# A helical minibinder against a glycerol-3-phosphate responsive antiterminator

The target's chain ends in a methionine, which offers a binder both a flexible, greasy side chain and an exposed stretch of backbone. This target is a glycerol-3-phosphate responsive antiterminator family protein from the Terrabacteria group, possibly a single domain of it. Every structure and binding outcome described here was computed, and none was measured.

Target sequence: MGKLFYEALEDVPVVSAVKDMEGLEKALEADSKVVFILFGDICSIRTIVKKVKDSDKIAIVHIDLIDGLSNRDIIINFLKENTEADGIISTKASMIKNAKEQGLITVQRCFILDSLSLEGSKKHMNSGYADAIEILPGVMPKIIKRIVSFSNLPVIAGGLIEDKEDIMMALQAGATAVSSTKNEIWFM

Starting binder, 66 residues: MSARLRRRFRRFFRELARARDMKRALIRLLRELRRIFERSGGEGARRRYREFRRDFALFYFSQLDR

Here is the predicted structure of the unmutated complex.
Amino acid sequence: MGKLFYEALEDVPVVSAVKDMEGLEKALEADSKVVFILFGDICSIRTIVKKVKDSDKIAIVHIDLIDGLSNRDIIINFLKENTEADGIISTKASMIKNAKEQGLITVQRCFILDSLSLEGSKKHMNSGYADAIEILPGVMPKIIKRIVSFSNLPVIAGGLIEDKEDIMMALQAGATAVSSTKNEIWFM
Amino acid sequence: MSARLRRRFRRFFRELARARDMKRALIRLLRELRRIFERSGGEGARRRYREFRRDFALFYFSQLDR
């Protein structure tokens, strides 16, 4: 599971992050095999995930953003029992741990705002529960390089990636891939 | 990689880049190359492939909209 996810990031190092149905439909046409689902609710998430899976892609759900889910542990059980989701994104380490223990792909999202959050990302990378780290914003090459040095986990640079120069800077700094909500980036 | 082999790949890549379906063909080729590295390359092969793959991606994006 984690091997296939890593290989998908490596093969097409631009991840389609979708924030609505319009974006989803466009992402299904892109070359990336990985889709980050950043929208939905308890009623729609099963259908959203199925659209991704029917296109032979890896569906990663940002569980912090799904309306109508309030219980931390049961969110993971719900996704496993009611959707074909391959994995989750969360800012919450407890959710990452739970999802990993249940065999889901885990992407730990980290907002890097200061030295404390940077040190926190190191702890997340070394916890053994994250399969990948997504850092935001994605346009800080010195920070990307430092985070990449903490472990061999793939680093995904997200946020504010707007053109090929931003992609190249992130990859040069050591990110395995970038993530973007912009259609133009997906079709480069 | 020998200089001769590198020259052949550069020529091949330039020819491939002219076709609109070329990116998908390149992705498939690179995926097969990863498999070859994994089968035959020993302990450092995966790291060498990863480094090559990043360099290739950087080259690819550098050639867009020239």
């Amino acid at each position: 599971m984690g091997k296939l996810f890593y290989e998908a990031l490596e093969d097409v190092p631009v991840v389609s992050a979708v924030k609505d149905m319009e974006g989803l439909e466009k992402a299904l046409e892109a070359d990336s095999k990985v889709v980050f689902i950043l929208f939905g609710d308890i009623c729609s998430i099963r259908t959203i995930v199925k659209k991704v899976k029917d296109s032979d892609k890896i569906a990663i759900v940002h569980i912090d953003l799904i309306d109508g889910l309030s219980n931390r542990d049961i969110i993971i059980n719900f996704l496993k029992e009611n959707t074909e989701a391959d994995g989750i994104i969360s800012t919450k380490a407890s959710m990452i741990k739970n999802a990993k223990e249940q065999g889901l792909i885990t992407v730990q999202r980290c907002f890097i705002l200061d030295s404390l959050s940077l040190e926190g990302s190191k702890k997340h990378m070394n916890s053994g529960y994250a399969d990948a780290i997504e850092i935001l914003p994605g346009v800080m090459p010195k920070i990307i390089k430092r985070i990449v040095s903490f472990s061999n986990l793939p680093v995904i640079a997200g946020g504010l990636i707007e053109d090929k120069e931003d992609i190249m800077m992130a990859l040069q700094a050591g990110a395995t891939a970038v993530s973007s909500t912009k259609n133009e980036i997906w079709f480069m | 990689m020998s200089a001769r082999l590198r020259r052949r790949f550069r020529r091949f890549f330039r020819e491939l880049a002219r076709a609109r379906d070329m990116k998908r063909a390149l992705i498939r080729l690179l995926r097969e190359l990863r498999r070859i590295f994994e089968r035959s390359g020993g302990e450092g092969a995966r790291r060498r492939y990863r480094e090559f793959r990043r360099d290739f991606a950087l080259f690819y994006f550098s050639q867009l909209d020239r």

In the starting model, the binder's second and third helices lay across the target. Binder arginines faced an acidic patch made of target E7, E10 and D11, while binder K23 and R24 reached target D31. The third helix covered a largely nonpolar surface formed by target I167, M168 and L171, and ended near the terminal M188.

Each design mutated the parent, meaning the best binder up to that point. All mutations refer to binder residues.

## The two ends of the site

Judged against the parent, E38A+L64F was predicted to confer greatly diminished binding. Binder E38 had formed a salt bridge with target K3, though it also sat near the like-charged E7. Binder L64 had rested on target M188 and made a backbone hydrogen bond to K164. The variant could not be placed reliably on the target, and either the lost salt bridge or the bulkier ring may have been responsible.

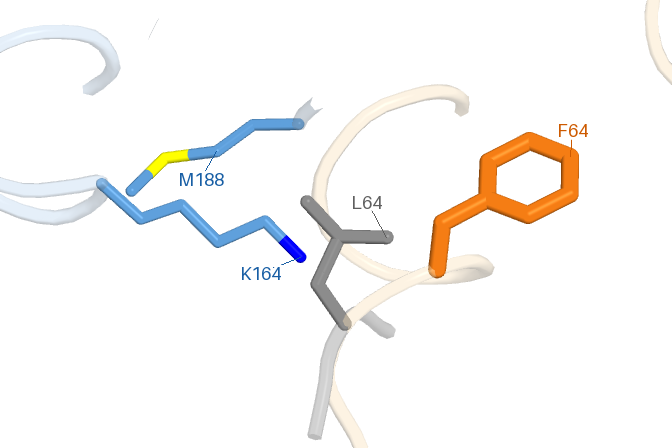
L64F beside target K164 and M188, with the old side chain in gray, the new one in orange and target residues in blue. Dashes in these pictures mark polar contacts in a single prediction; the text counts only contacts that most of the models share.

The Y49F+F61Y variant was predicted to bind more avidly than the parent. Binder F49 lay against target E10, just as the tyrosine had. Y61 kept the phenylalanine's contacts with target I167, M168 and L171 and also reached P13. Nearby, binder R53 gained a hydrogen bond to the backbone of target T176 and lost its hold on D11, while R34 traded its salt bridge with E7 for a backbone hydrogen bond. Broader coverage of the nonpolar surface was a plausible benefit, though neither mutation was tested alone. Both were carried forward.

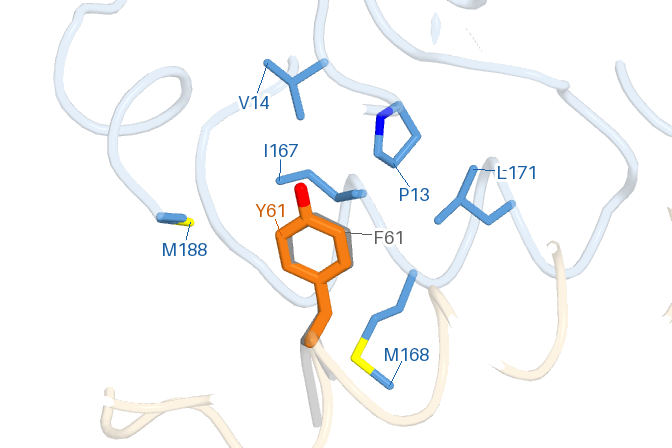
F61Y among target P13, I167, M168 and L171.

## The acidic patch and the nonpolar surface

Within the binder, the R34E+S62L change sharply decreased predicted affinity. Binder R34 had formed salt bridges with target E10 and D11, and S62 had touched M168. No dependable complex emerged. A glutamate facing these carboxylates would be expected to repel them, although the larger side chain at 62 could also have contributed.

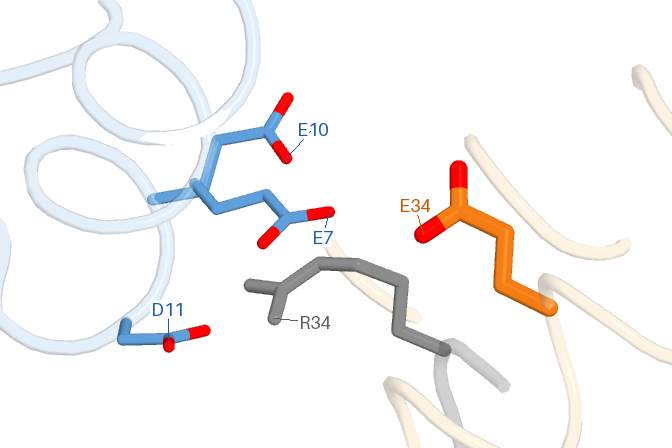
R34E facing target E7, E10 and D11.

Set against the parent, L30M+Y60L underperformed badly in the predictions, with no convincing binding mode. Binder L30 had leaned on target D11. Y60 had both covered target M188 and hydrogen-bonded to its backbone. A leucine side chain cannot donate such a bond, which offered one possible explanation.

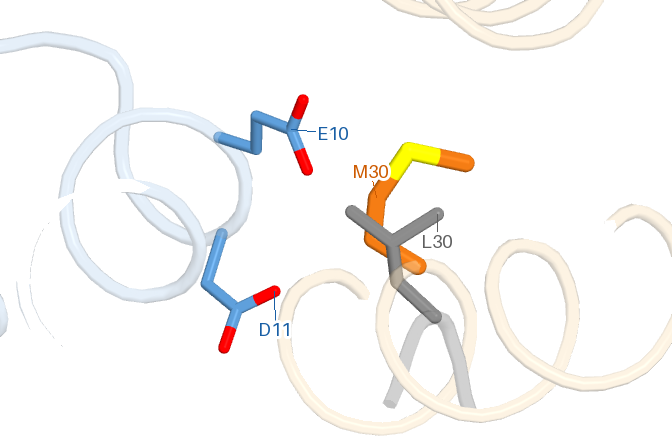
L30M next to target E10 and D11.

Compared with the parent, R53Q+Y61R conferred much weaker modelled binding and left the binder's position uncertain. Binder R53 had stretched between target E10 and T176, a span that the shorter glutamine might not cover. At 61, a charged group replaced a ring that had lain on target P13, I167, M168 and L171. Burying charge among such residues is generally costly.

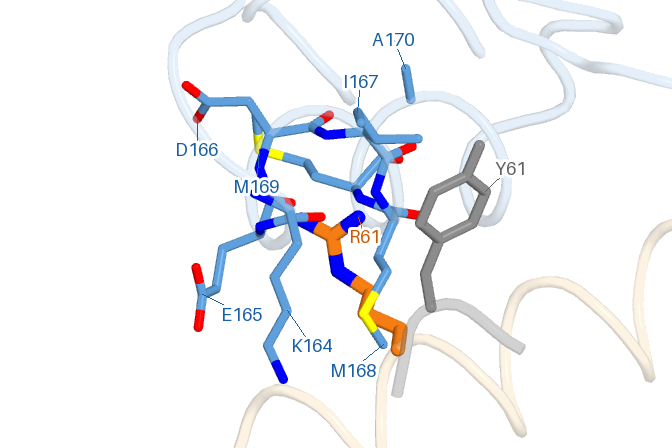
Y61R, laid onto the parent's pose, near target K164, I167 and M168.

The R24E+L58F variant was expected to bind far less avidly than the parent. The first mutation turned a salt bridge with target D31 into a potential repulsion. The second put a rigid ring where leucine had fitted against target M168, L171 and Q172. With no trustworthy model of the complex, the effects of charge and shape could not be separated.

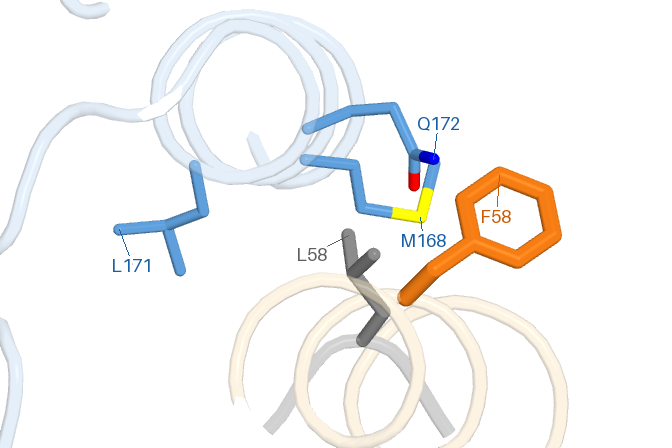
L58F beside target M168, L171 and Q172.

## The rim and the binder's tail

The I27T+R66A change decreased predicted affinity. Binder I27 had nestled against target V12 and D31, whereas the smaller, more polar threonine only grazed D11 and V12. A66 gave up the arginine's salt bridge with target E165 and merely brushed K164. The salt bridge from binder R24 to target D31 also disappeared, so the loss could have come from either end of the interface.

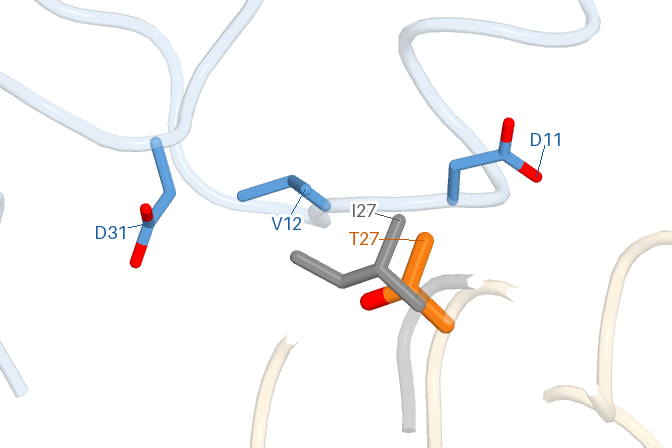
I27T near target D11, V12 and D31.

The pair S62R+R66I roughly matched the parent in computed binding. R62 only skimmed target K164 and M168. I66 exchanged the salt bridge with target E165 for contact with M188, and binder Y61 gained a backbone hydrogen bond to K164. That salt bridge therefore seemed dispensable, at least when other contacts replaced it. The parent was kept.

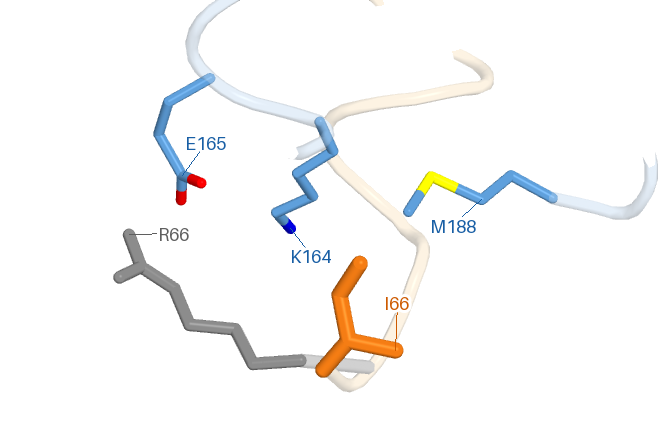
R66I with target K164, E165 and M188.

Judged against the parent, R34Q+L64E was predicted to confer greatly diminished binding, and no credible complex was found. Glutamine can form hydrogen bonds but lacks the charge that had paired binder R34 with target E10 and D11. Glutamate at 64 also put a charge where leucine had met the nonpolar M188. Either could have weakened the interface.

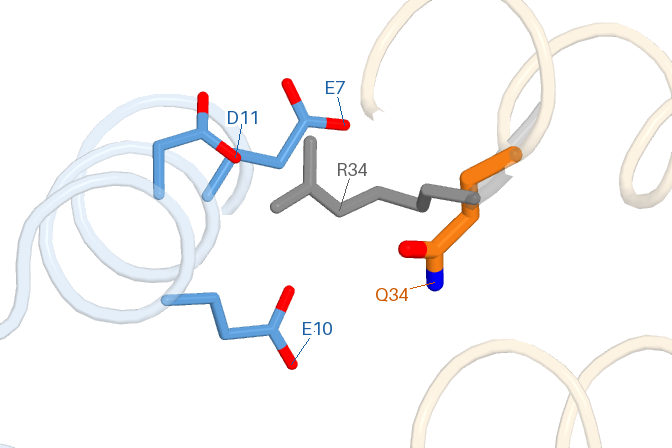
R34Q facing target E7, E10 and D11.

The I27L+R66L variant was predicted to bind far less avidly than the parent. L27 still met target V12 and D31, and L66 lay on M188 much as isoleucine had. Around the acidic patch, binder R31 and F49 lost their packing and R34 lost a backbone hydrogen bond, while R50 and R53 gained contacts. These shifts did not explain so large a drop. Since R66I had been tolerated in another pairing, suspicion fell tentatively on the shape of the side chain at 27.

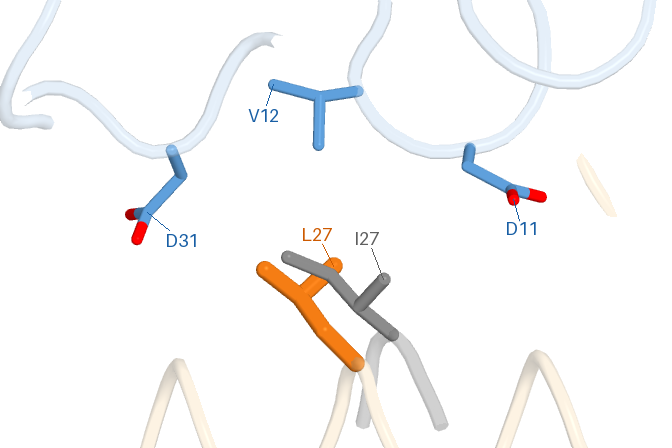
I27L near target D11, V12 and D31.

## Around target L171 and D11

Within the binder, the L58Y+Y61W change steeply decreased predicted affinity and yielded no reliable placement. Both original side chains had contacted target M168 and L171, and both replacements were larger. Crowding on this shared surface was a reasonable inference, and it would also fit the earlier design containing L58F.

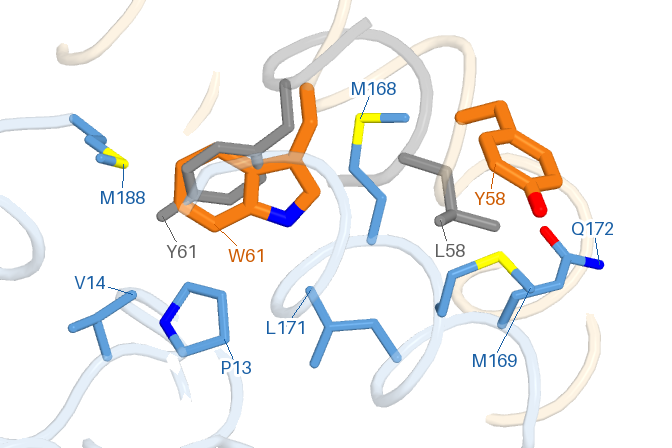
L58Y+Y61W around target P13, M168, L171 and Q172.

In the predictions, R34N+Y61K fell far short of the parent. Asparagine was short and neutral where arginine had reached the target's acidic patch, and lysine brought charge to the nonpolar surface around target I167 and L171. Both regions were disturbed at once, and the binder found no well-defined position.

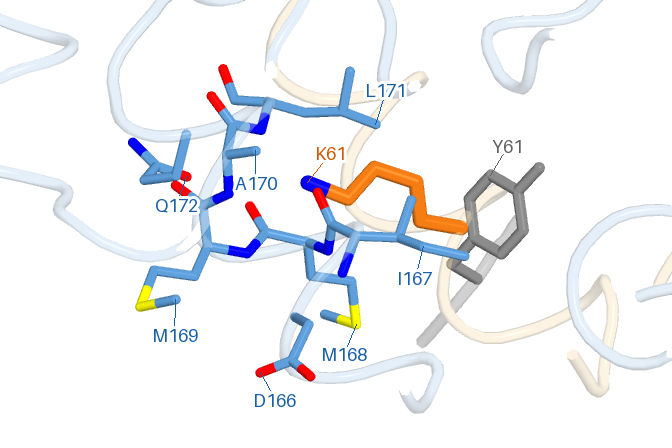
Y61K, laid onto the parent's pose, near target I167, M168 and L171.

Relative to the parent, R54Y+L64I conferred much poorer modelled binding. Binder R54 had lain along target L171, probably through the flexible hydrocarbon part of its side chain, which a tyrosine ring might mimic poorly. Isoleucine at 64 kept the nonpolar character beside target M188 but branched closer to the backbone. No dependable structure was available to show which mattered.

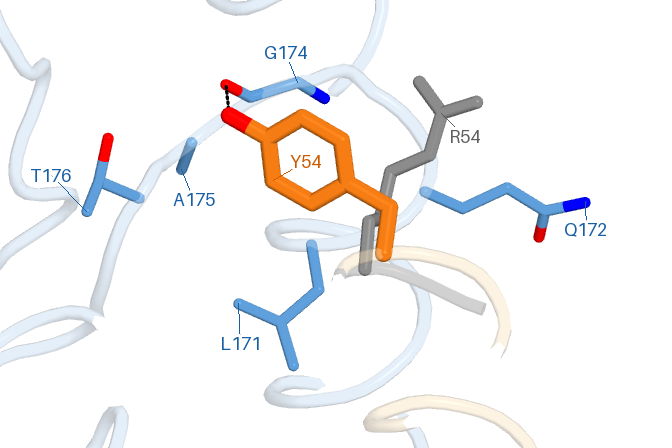
R54Y beside target L171, Q172 and T176.

The R24K+R34Y variant was expected to bind far less avidly than the parent, and its placement was again uncertain. Lysine preserved the positive charge that had paired with target D31, whereas tyrosine removed the charge facing E10 and D11. Position 34 was thus the likelier cause, though it was not isolated.

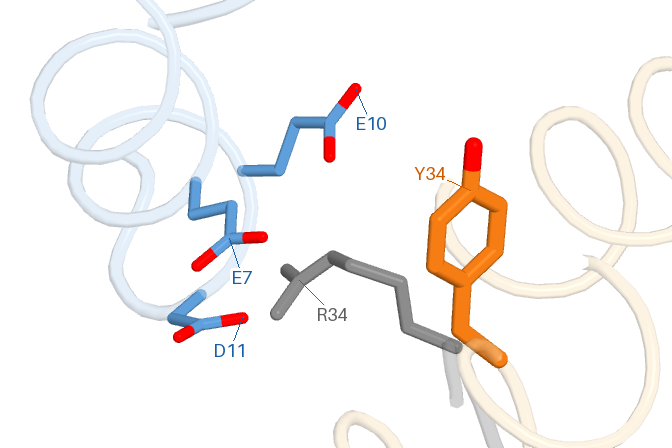
R34Y facing target E7, E10 and D11.

## Along the second and third helices

The M22P+L30I change increased predicted affinity. Neither methionine nor proline at 22 made steady contact with the target, and I30 touched target D11 as leucine had. Elsewhere, binder K23 gained a hydrogen bond to the backbone of target W186, and Y61 reached M188. Binder I27 lost contact with target D31, and R66 lost its salt bridge. Proline can suit the start of a helix and may have helped position the neighbouring K23, but the mutated residues' own contacts did not account for the gain. This design became the parent.

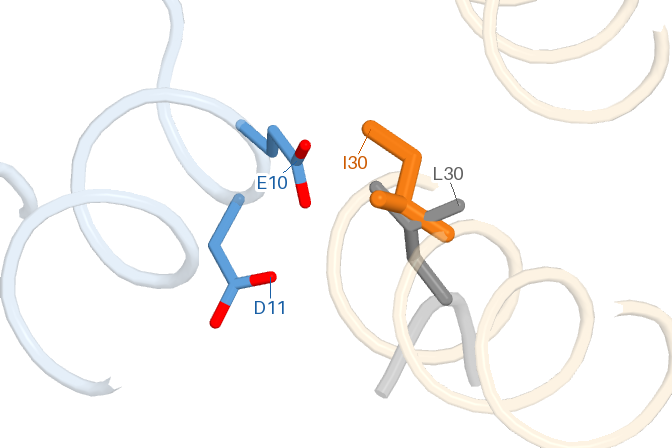
L30I next to target E10 and D11.

The pair R34I+R50A was computed to underperform the new parent by a wide margin, with no convincing complex. Binder R50 had made only glancing contact with target N152, whereas R34 had been engaged with E7, E10 and D11. A nonpolar isoleucine facing those acids seemed the more probable liability, although both mutations removed positive charge.

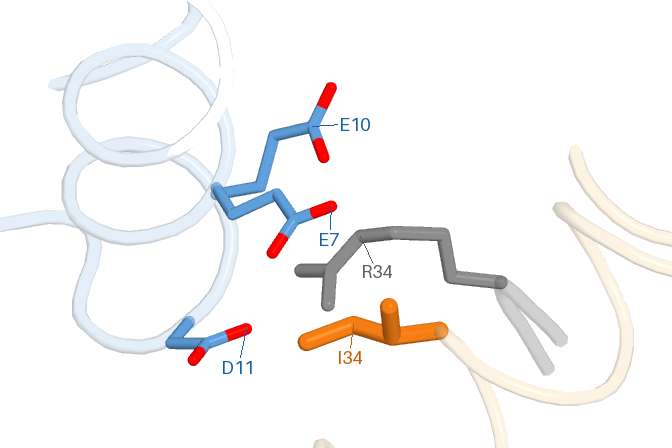
R34I, laid onto the parent's pose, facing target E7, E10 and D11.

Judged against the parent, A57L+D65V was predicted to confer improved binding. Binder A57 had scarcely reached target L171, while leucine settled against both L171 and P13. D65 had made no steady contact, while valine lay against target K164 and M188 and formed a backbone hydrogen bond to K164. Binder R34 regained its salt bridge with target E7 in place of a backbone hydrogen bond, and I27 returned to D31, though I27 and I30 lost contact with D11. Both mutations appeared to fill unused surface, so neither could take sole credit. Both were kept.

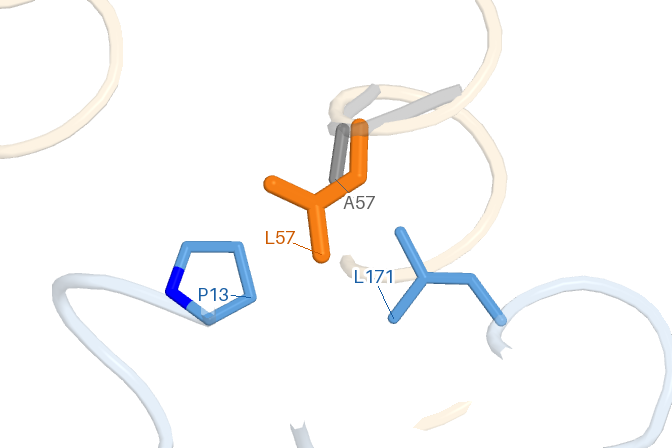
A57L beside target P13 and L171.

## What the target wants from a binder

The best design overall carried M22P+L30I+Y49F+A57L+F61Y+D65V. It was predicted to bind far better than the starting binder, and its interface was modelled with confidence.

Final binder: MSARLRRRFRRFFRELARARDPKRALIRLIRELRRIFERSGGEGARRRFREFRRDFLLFYYSQLVR

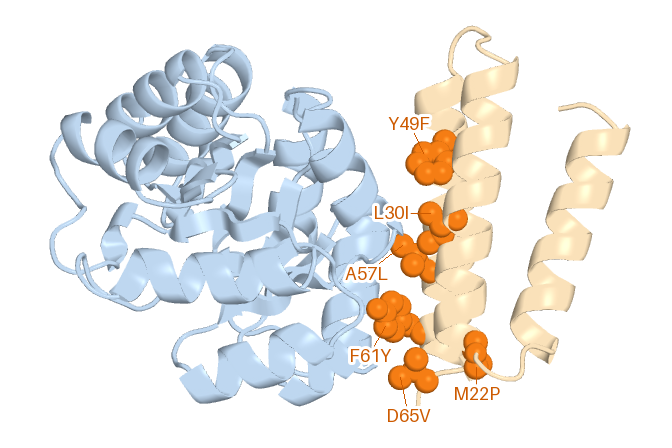
The whole final complex, with the target in pale blue, the binder in pale orange and the side chains that differ from the start as orange spheres.

At the target's acidic patch, the predictions favored long, positively charged side chains. Binder R34 paired with target E7, E10 and D11, supported by R31 and R46, while R53 bonded to the backbone of L9, E10 and T176. Every design that replaced R34 fared far worse, although each also carried another mutation. Binder K23 linked target D31 to the backbone of W186 and M188, and isoleucine was preferred at 27, against target V12.

On the surface formed by target P13, I167, M168 and L171, the predictions favored uncharged side chains of fitting size, with leucine at binder 57 and 58 and tyrosine at 61. Around the terminal methionine, they favored keeping Y60 and L64 and placing valine at 65.

Because the mutations came in pairs, the warnings for single positions remain inferences. The predictions argued against removing or reversing the charge at 34, putting charge or tryptophan at 61, and introducing rings at 58. They also gave reason for care with conservative swaps, since designs containing I27L or L64I fared poorly while the one containing L30I improved.